# Side-chain swaps in a nanobody against an RraA family protein

The target is an RraA family protein from uncultured Megasphaera sp.

Target sequence: MVFDYKKWQSVSTTAVADVMETPLMLSAALRPLDMASKIVGQAFTVQLQWNHVGFLWKAIASAQAGDVLVITGCRDQLAYMGDIMAGAAQKRAIQGVIMNGCIRDSQSIHQSQFPVFSLGYTPQAAPIGESIGKMNVPVMLGPVQICPGDILVGDNDGIIAIPRKIADEVLMQAAHKEEKDEQRKAVLQDDSGLMNFLKEKMR

Starting nanobody, numbered sequentially along the chain: QVQLVESGGGLVQVGGSLRLSCVVSGSISDDYDIGWYRQAPGKRREMVADILFTGREYYAGSVKGRFTISRDNAKKTSYLQMNNVKPEDTGVYYCRLDKFGDYWGQGTQVTVSS

Backbone model:
Amino acid sequence: MVFDYKKWQSVSTTAVADVMETPLMLSAALRPLDMASKIVGQAFTVQLQWNHVGFLWKAIASAQAGDVLVITGCRDQLAYMGDIMAGAAQKRAIQGVIMNGCIRDSQSIHQSQFPVFSLGYTPQAAPIGESIGKMNVPVMLGPVQICPGDILVGDNDGIIAIPRKIADEVLMQAAHKEEKDEQRKAVLQDDSGLMNFLKEKMR
Amino acid sequence: QVQLVESGGGLVQVGGSLRLSCVVSGSISDDYDIGWYRQAPGKRREMVADILFTGREYYAGSVKGRFTISRDNAKKTSYLQMNNVKPEDTGVYYCRLDKFGDYWGQGTQVTVSS
């Protein structure tokens, strides 16, 4: 199975959710840096043992281009990433970060166009501490289990995880839905098209 | 007013071929999408193939490379060419027309026997 980054970039989380029988939606509390943010990639999972950021350096060194870091184990309201660490991840061609913790240096990270989904911003960094954790293991983000290699798609409406084994079918169905929706939008912009659509709904 | 009538279903041997037709009747312009869905016993109706009014074609992964959808706007007809059929292709095949809502045919049975 070959990961088609460009094709996944063209589909919205809304289309993906509509075509999945059981959508794996991450918590709405995970927000992007801005409304235009888009994240697409294969999950590189990280489970922090303690609230220490040192293990994230090992994760950045181990991840591959095209990965999305999925970081869990952030057990307080401290910043687990700032602009230096985000910059290193970006230089490694990591596609972005999803974490159940906070970040800092948000303006600098926004200017770099590195996608981050987090619980918010705080100026105080979590301690560097011991570099202890697990990577490339199944992790939980709220009620959703994310396995290594799952496809992650995120935009301003949220984040969806797609199991690798169904990814090609989901992508085809989401692209199909996107194209049909675009056709419908074009038709509904015309007054007669809208009135015909509304008449069908009143039947 | 708009009606869809499927035909061409029946019994086909594993590895064989079958061609389904869907004739659209009534007053409707060509800017509709038309496709084929199927339902096996105890399963939900699933998309098999869809052809958009632009000519863009979509196929379920289970049929890609084996089935071909086409349309003839002059005859108001959509075709589903089913090649190299498998037992899991057994089911009722429904034609669906998508324009400002869904129109469905009554379905035609396809049974794949060994």

All structures and binding effects described here are computed, and none has been measured.

## Trial 1: Thr54→Tyr and Tyr58→Ser

Engineered into the starting binder, Thr54→Tyr and Tyr58→Ser greatly loosen predicted binding. Both positions are in CDR2. Thr54 only grazes the target, but Tyr58 lies against the target's helical residues Met172, Ala175, His176 and Glu179, hydrogen bonding to the last.

The variant has no reliable docked arrangement. Serine is too small to cover that patch, which is a plausible cause, though the bulkier residue at 54 could also hurt. The starting design remains the incumbent.

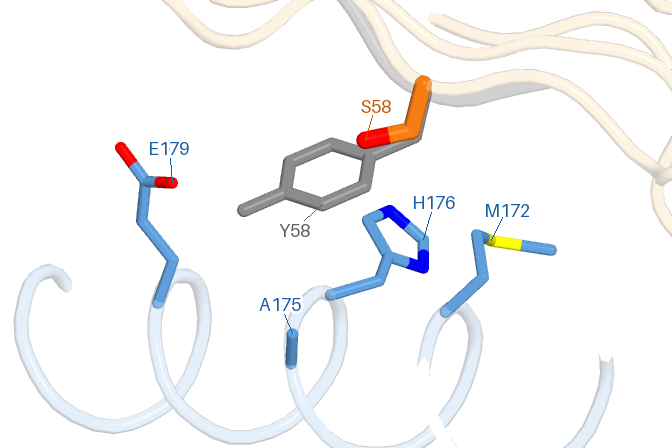
Tyr58→Ser overlaid on the earlier pose near target Met172, Ala175, His176 and Glu179, with the old side chain gray, the new one orange and target residues blue. Throughout, dashed lines are the polar contacts of just the one model drawn; the discussion ignores those that don't recur across predictions.

## Trial 2: Phe53→Asp and Arg56→Glu

With Phe53→Asp and Arg56→Glu introduced, predicted affinity falls sharply. In the incumbent's CDR2, Phe53 rests on target Gln183, and Arg56 forms a salt bridge with target Glu179 while sitting near the like-charged target Lys7.

Glutamate at 56 might suit that lysine, but it would also put acid against acid at Glu179. That repulsion may outweigh any benefit, although the variant cannot be placed with enough confidence to check. Neither swap is kept.

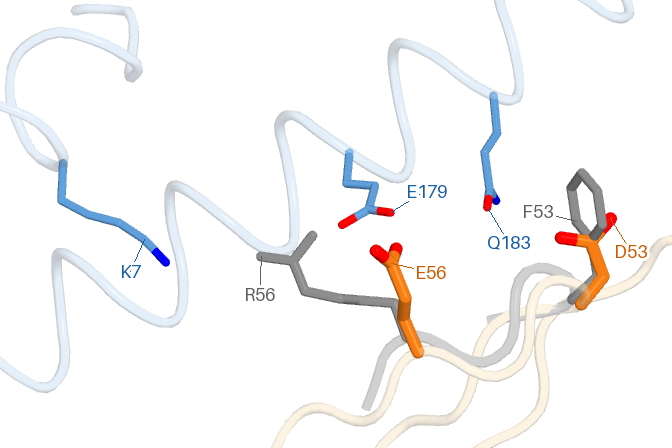
Arg56→Glu and Phe53→Asp overlaid on the earlier pose, with target Lys7, Glu179 and Gln183.

## Trial 3: Tyr58→Trp and Asp102→Glu

Tyr58→Trp with Asp102→Glu improves predicted binding. Tryptophan covers the same target residues as tyrosine (Met172, Ala175, His176 and Glu179) and still hydrogen bonds to Glu179. In CDR3, neither acid at 102 makes a lasting contact in this comparison.

Elsewhere, binder Leu52 settles against target Lys180, binder Thr54 hydrogen bonds to target Gln183, and binder Arg96 no longer crowds the positive charge of Lys180. The broader indole ring may fill its patch better, but the swaps are not tested separately. Both enter the new incumbent.

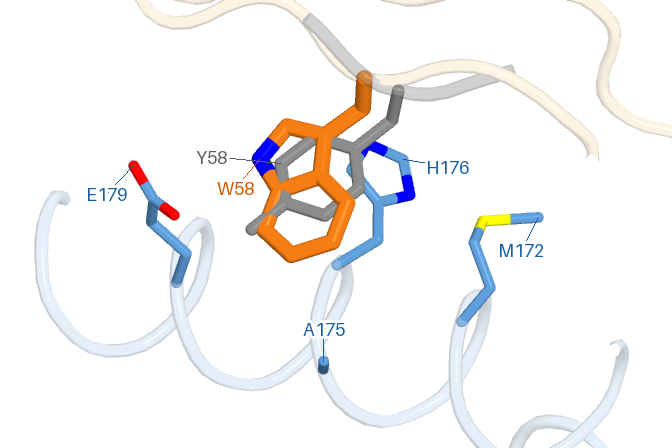
Tyr58→Trp beside target Met172, Ala175, His176 and Glu179.

## Trial 4: Phe53→Lys and Tyr59→Glu

Set Phe53→Lys and Tyr59→Glu against the incumbent, and the predicted advantage goes to the variant by a wide margin. Lys53 only brushes target Gln183, where phenylalanine made real contact. Position 59, also in CDR2, stays at the fringe of target Met172.

The binder's framework Arg44 trades its salt bridge with target Glu21 for backbone-mediated hydrogen bonds to target Asp18 and Glu21. Meanwhile, binder Leu52 loses contact with target Lys180 and Gln183, and binder Glu46 nears the like-charged target Glu169. These mixed changes do not explain so large a gain. The variant becomes the incumbent.

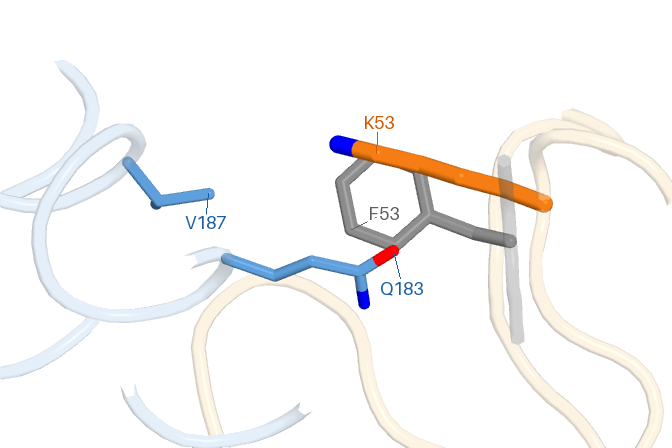
Phe53→Lys with target Gln183 and Val187.

## Trial 5: Trp58→Tyr and Glu59→Tyr

Here Trp58→Tyr and Glu59→Tyr, which restore the starting residues, lower predicted binding. Tyr58 still lies on target Met172, Ala175 and His176. It hydrogen bonds to Glu179 and to the backbone of Ala175, but lacks tryptophan's packing against Glu179. Position 59 remains peripheral.

Binder Lys53 now leans on target Gln183, while binder Asp33 loses its hydrogen bond there and binder Arg44 loses its links to target Asp18 and Glu21. The result favors keeping Trp58 and Glu59 together, without showing which matters more.

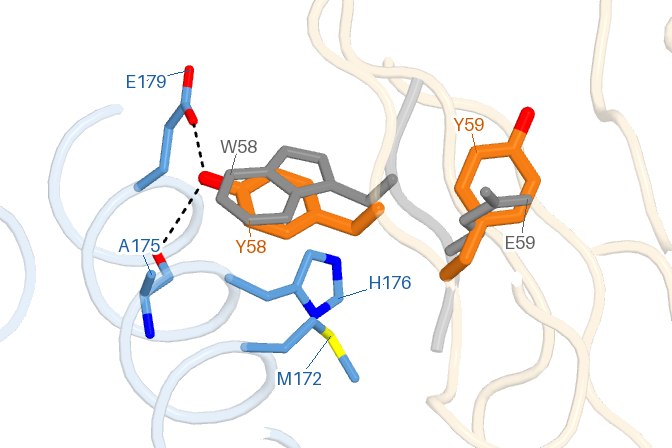
Trp58→Tyr and Glu59→Tyr with target Met172, Ala175, His176 and Glu179.

## Trial 6: Phe100→His and Gly101→Phe

Against the incumbent, the Phe100→His and Gly101→Phe variant loses heavily on predicted affinity. Phe100 in CDR3 sits on target Gly193 and Asn196, whereas the smaller, more polar histidine only skims target Arg184, Val187 and Phe197.

Phe101 reaches target Phe197 and Glu200, adding packing that glycine cannot supply. Since that position gains contact, the lost seat at 100 looks the likelier problem. The pair is dropped.

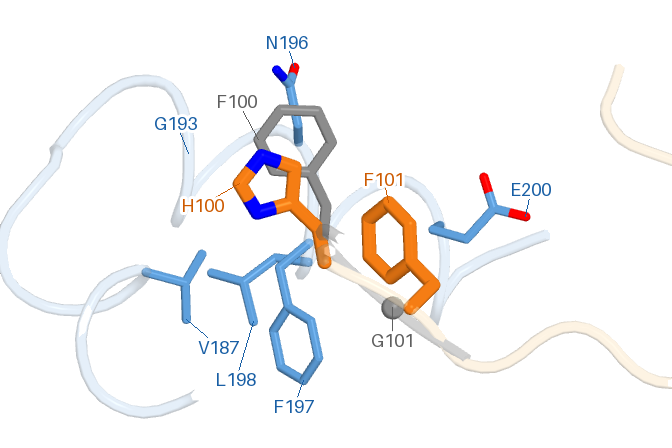
Phe100→His and Gly101→Phe with target Val187, Gly193, Asn196, Phe197, Leu198 and Glu200.

## Trial 7: Asp98→Glu and Glu102→Asn

Built into the incumbent, Asp98→Glu and Glu102→Asn loosen predicted binding considerably. Glu98 in CDR3 preserves aspartate's salt bridges to target Lys180 and Arg184, and also lies against Arg184. In the current incumbent, Glu102 pairs with that arginine too, but neutral Asn102 makes no lasting contact.

Losing an acid beside this basic patch may be costly, or the longer side chain at 98 may fit less comfortably. The contacts do not settle which, and the incumbent stays.

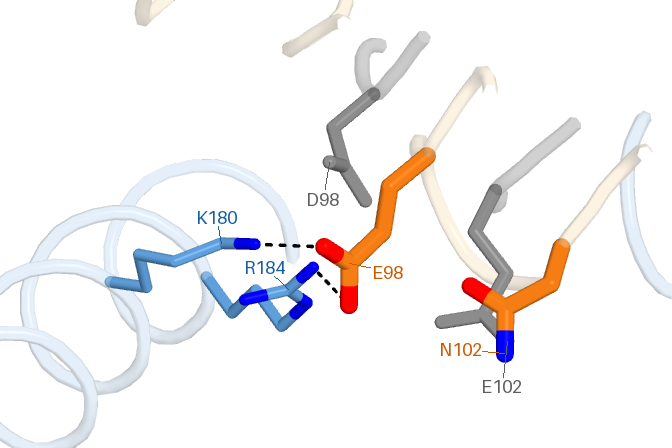
Asp98→Glu and Glu102→Asn with target Lys180 and Arg184.

## Trial 8: Asp33→Asn and Arg56→Lys

Once Asp33→Asn and Arg56→Lys are introduced, computed affinity drops steeply. Asp33 in CDR1 forms a salt bridge with target Lys180 and a hydrogen bond with target Gln183. Asparagine has a similar shape but no charge.

Lysine at 56 stays positive, yet offers less reach and hydrogen-bonding capacity than arginine for engaging target Glu179. No dependable pose emerges, so either conservative-looking swap could be responsible. Both are discarded.

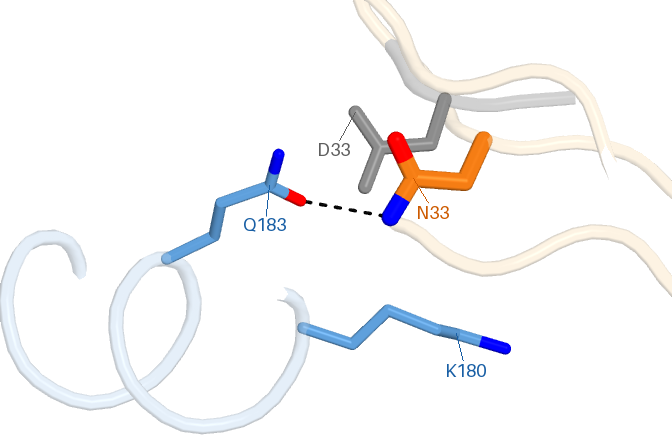
Asp33→Asn with target Lys180 and Gln183.

## Trial 9: Asp33→Leu and Arg56→Asn

Asp33→Leu with Arg56→Asn strongly weakens predicted binding. Leucine can neither pair with target Lys180 nor hydrogen bond to target Gln183, and asparagine cannot replace the salt bridge to target Glu179.

The variant's placement is again uncertain. As in the previous trial, the result suggests that these adjacent, oppositely charged target residues need well-matched partners. The incumbent is unchanged.

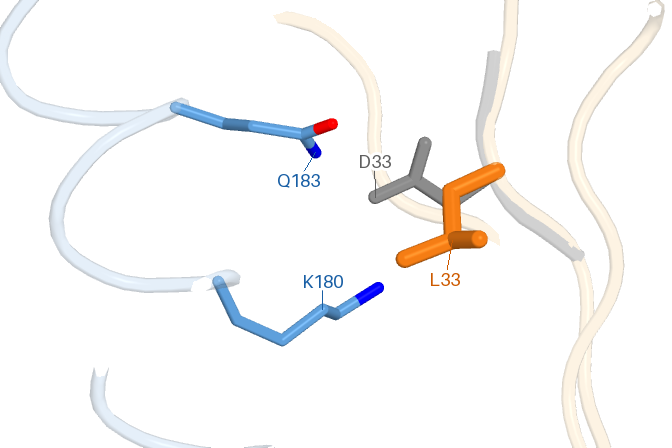
Asp33→Leu overlaid on the earlier pose, with target Lys180 and Gln183.

## Trial 10: Asp50→Ser and Lys53→Asp

Comparing Asp50→Ser and Lys53→Asp with the incumbent gives the incumbent a large predicted advantage. Asp50 in CDR2 nestles against target His176, hydrogen bonds to it and forms a salt bridge with target Lys180. Serine is shorter and uncharged, so it is unlikely to do all of this.

No trustworthy complex is predicted. Lys53 has little direct contact to lose, but aspartate there also appears in trial 2's large drop, so it remains a suspect. Neither swap is carried forward.

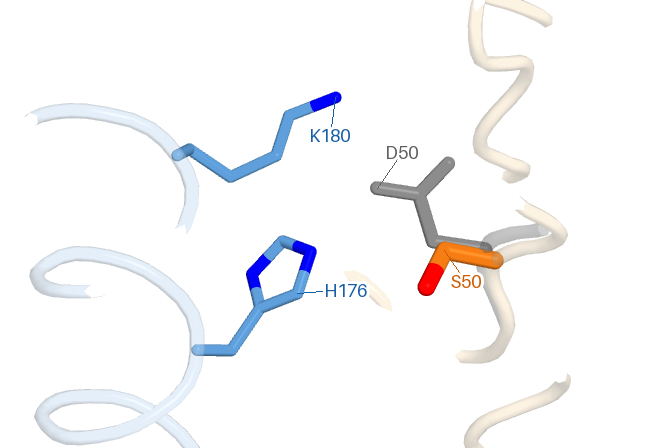
Asp50→Ser overlaid on the earlier pose, with target His176 and Lys180.

## Trial 11: Leu52→Asn and Arg96→Ile

In this trial Leu52→Asn and Arg96→Ile lower predicted binding by a long way. Leu52 in CDR2 supplies nonpolar packing against target Glu179, which asparagine would make more polar. Arg96 in CDR3 sits near target Lys180 and Arg184, so isoleucine should remove some charge repulsion.

Even so, the variant finds no convincing pose. Leucine's packing may matter more, or Arg96 may help organize the binder's own loops. The incumbent keeps both original residues.

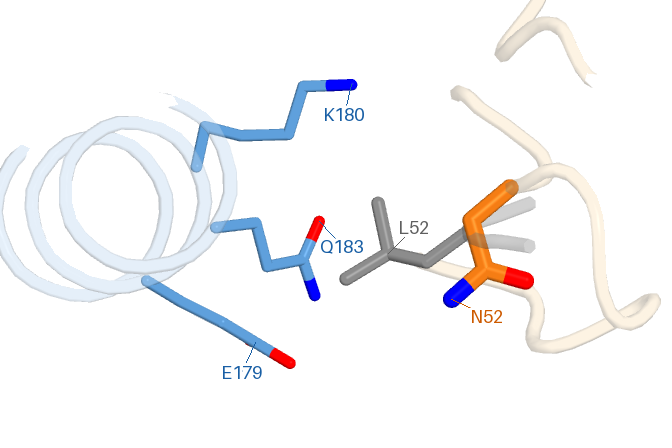
Leu52→Asn with target Glu179, Lys180 and Gln183.

## Trial 12: Gly101→Val and Tyr103→Val

Against the incumbent, the Gly101→Val and Tyr103→Val variant roughly ties on predicted affinity. Val101 gains packing against target Phe197 and Glu200. Val103 gives up tyrosine's hydrogen bond and packing with Glu200, and binder Glu102 loses its salt bridge to target Arg184.

Gains and losses within CDR3 may simply cancel. The tie also cautions against blaming trial 7 entirely on the Glu102 salt bridge. The incumbent is retained.

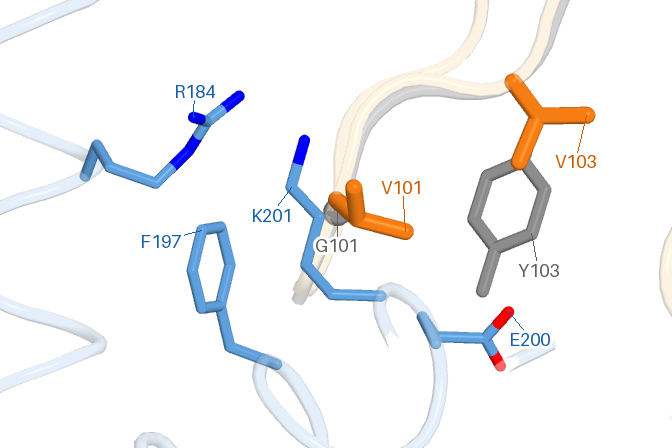
Gly101→Val and Tyr103→Val with target Arg184, Phe197, Glu200 and Lys201.

## Trial 13: Asp50→Leu and Asp98→Gln

Placed in the incumbent, Asp50→Leu and Asp98→Gln loosen modelled binding drastically. Both aspartates pair with target Lys180, while Asp50 also hydrogen bonds to target His176 and Asp98 bridges to target Arg184.

The replacements are neutral, and no credible docking results. Stripping negative charge from around Lys180 probably leaves it poorly compensated in the interface. The pair is set aside.

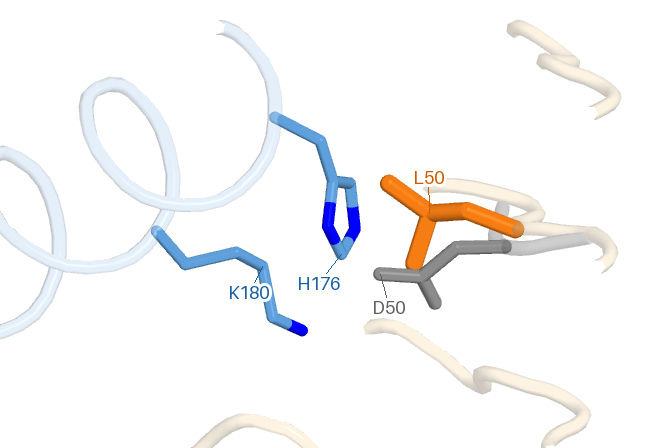
Asp50→Leu overlaid on the earlier pose, with target His176 and Lys180.

## Trial 14: Leu52→Ile and Asp98→Ser

With Leu52→Ile and Asp98→Ser in place, expected affinity falls a great deal. Isoleucine remains nonpolar but branches closer to the backbone, which could disturb the fit against target Glu179. Serine cannot reproduce the salt bridges to target Lys180 and Arg184.

The pose is unresolved. Charge loss is a reasonable suspect, though trial 7 shows that an acid at 98 does not by itself guarantee a good prediction. The incumbent stands.

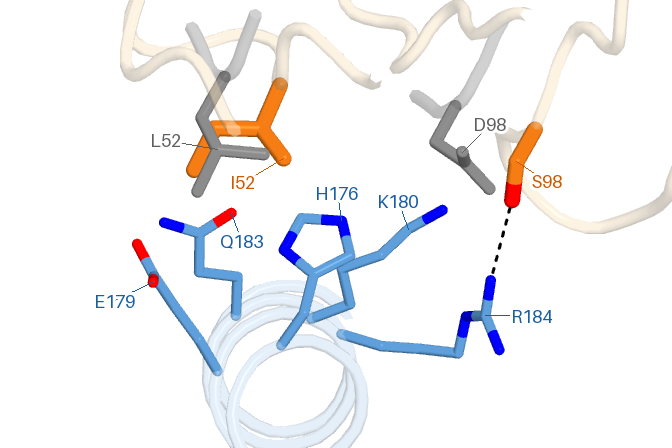
Leu52→Ile and Asp98→Ser with target His176, Glu179, Lys180, Gln183 and Arg184.

## Trial 15: Thr54→Ile and Phe100→His

Thr54→Ile with Phe100→His weakens predicted binding severely. Thr54 lies at the edge of target Gln183, and isoleucine removes its hydroxyl. Histidine again replaces the ring that rests on target Gly193 and Asn196.

This time the binder cannot be positioned reliably. His100 has now accompanied large drops with different partners, which suggests that this spot prefers phenylalanine's nonpolar face. Neither swap is adopted.

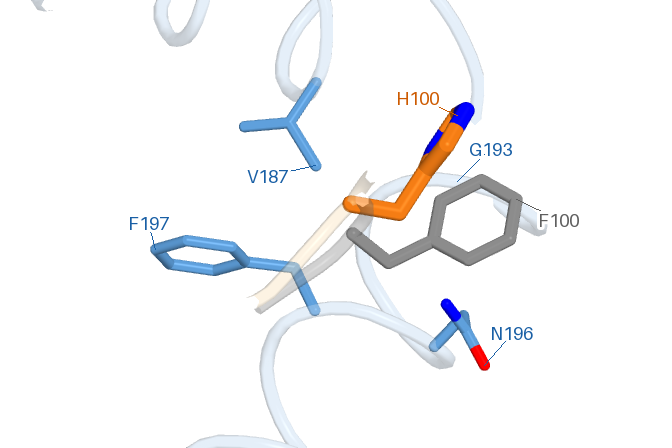
Phe100→His with target Val187, Gly193, Asn196 and Phe197.

## Trial 16: Lys99→Tyr and Gly101→Phe

Weighing Lys99→Tyr and Gly101→Phe against the incumbent, the predicted advantage lies with the variant. Tyr99 in CDR3, like lysine, makes only glancing contact with target Val187. Glycine at 101 hardly reaches the target, whereas Phe101 lies against target Phe197, Glu200 and Lys201.

That added packing is the most visible explanation, although Tyr99 may contribute. Phe101 is evidently compatible with a gain when Phe100 is present, which strengthens the case against His100 in trial 6. Both swaps are kept.

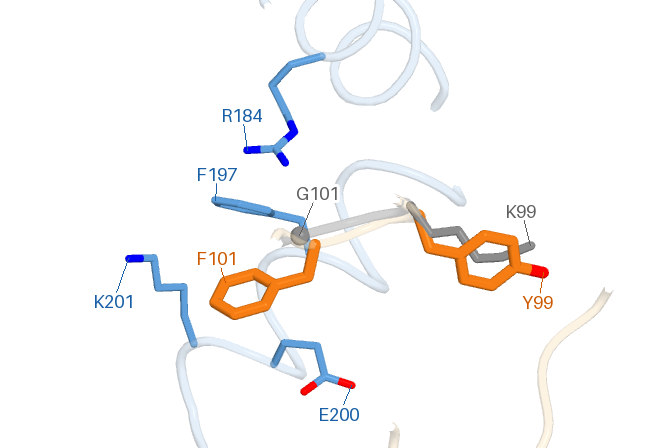
Gly101→Phe and Lys99→Tyr with target Arg184, Phe197, Glu200 and Lys201.

## What this target wants from a binder

The best design overall comes from trial 16 and is predicted to bind far better than the start, with a confidently modelled interface. It carries Phe53→Lys, Tyr58→Trp, Tyr59→Glu, Lys99→Tyr, Gly101→Phe and Asp102→Glu.

Final sequence: QVQLVESGGGLVQVGGSLRLSCVVSGSISDDYDIGWYRQAPGKRREMVADILKTGREWEAGSVKGRFTISRDNAKKTSYLQMNNVKPEDTGVYYCRLDYFFEYWGQGTQVTVSS

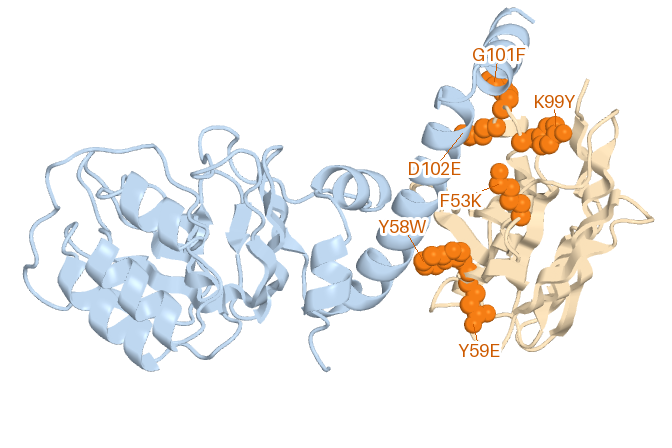
The final complex, with the target pale blue, the binder pale orange and side chains that differ from the start shown as orange spheres.

The predictions favor charge matching along the target's helical surface. Binder Asp33, Asp50 and Asp98 surround target Lys180 and also engage Gln183, His176 and Arg184, respectively. Binder Arg56 pairs with target Glu179, with Leu52 packed alongside.

They also favor large aromatic side chains on either side of that charged center. Binder Trp58 covers the target patch from Met172 to Glu179, while Phe100 rests on target Asn196 and Phe101 on target Phe197, Glu200 and Lys201. The binder's Tyr103 adds a hydrogen bond to Glu200, and its framework Met47 packs against target Met172, Gln173 and His176. Binder Lys53, Glu59 and Tyr99 arrive in favorable pairs but have little direct contact to account for it.

The predictions argue against neutralizing the central aspartates, replacing Arg56 or Leu52, shrinking position 58 to serine, or putting histidine at 100. Every trial changes two residues, so these preferences are inferred from pairs, and they are best supported where different pairs point the same way.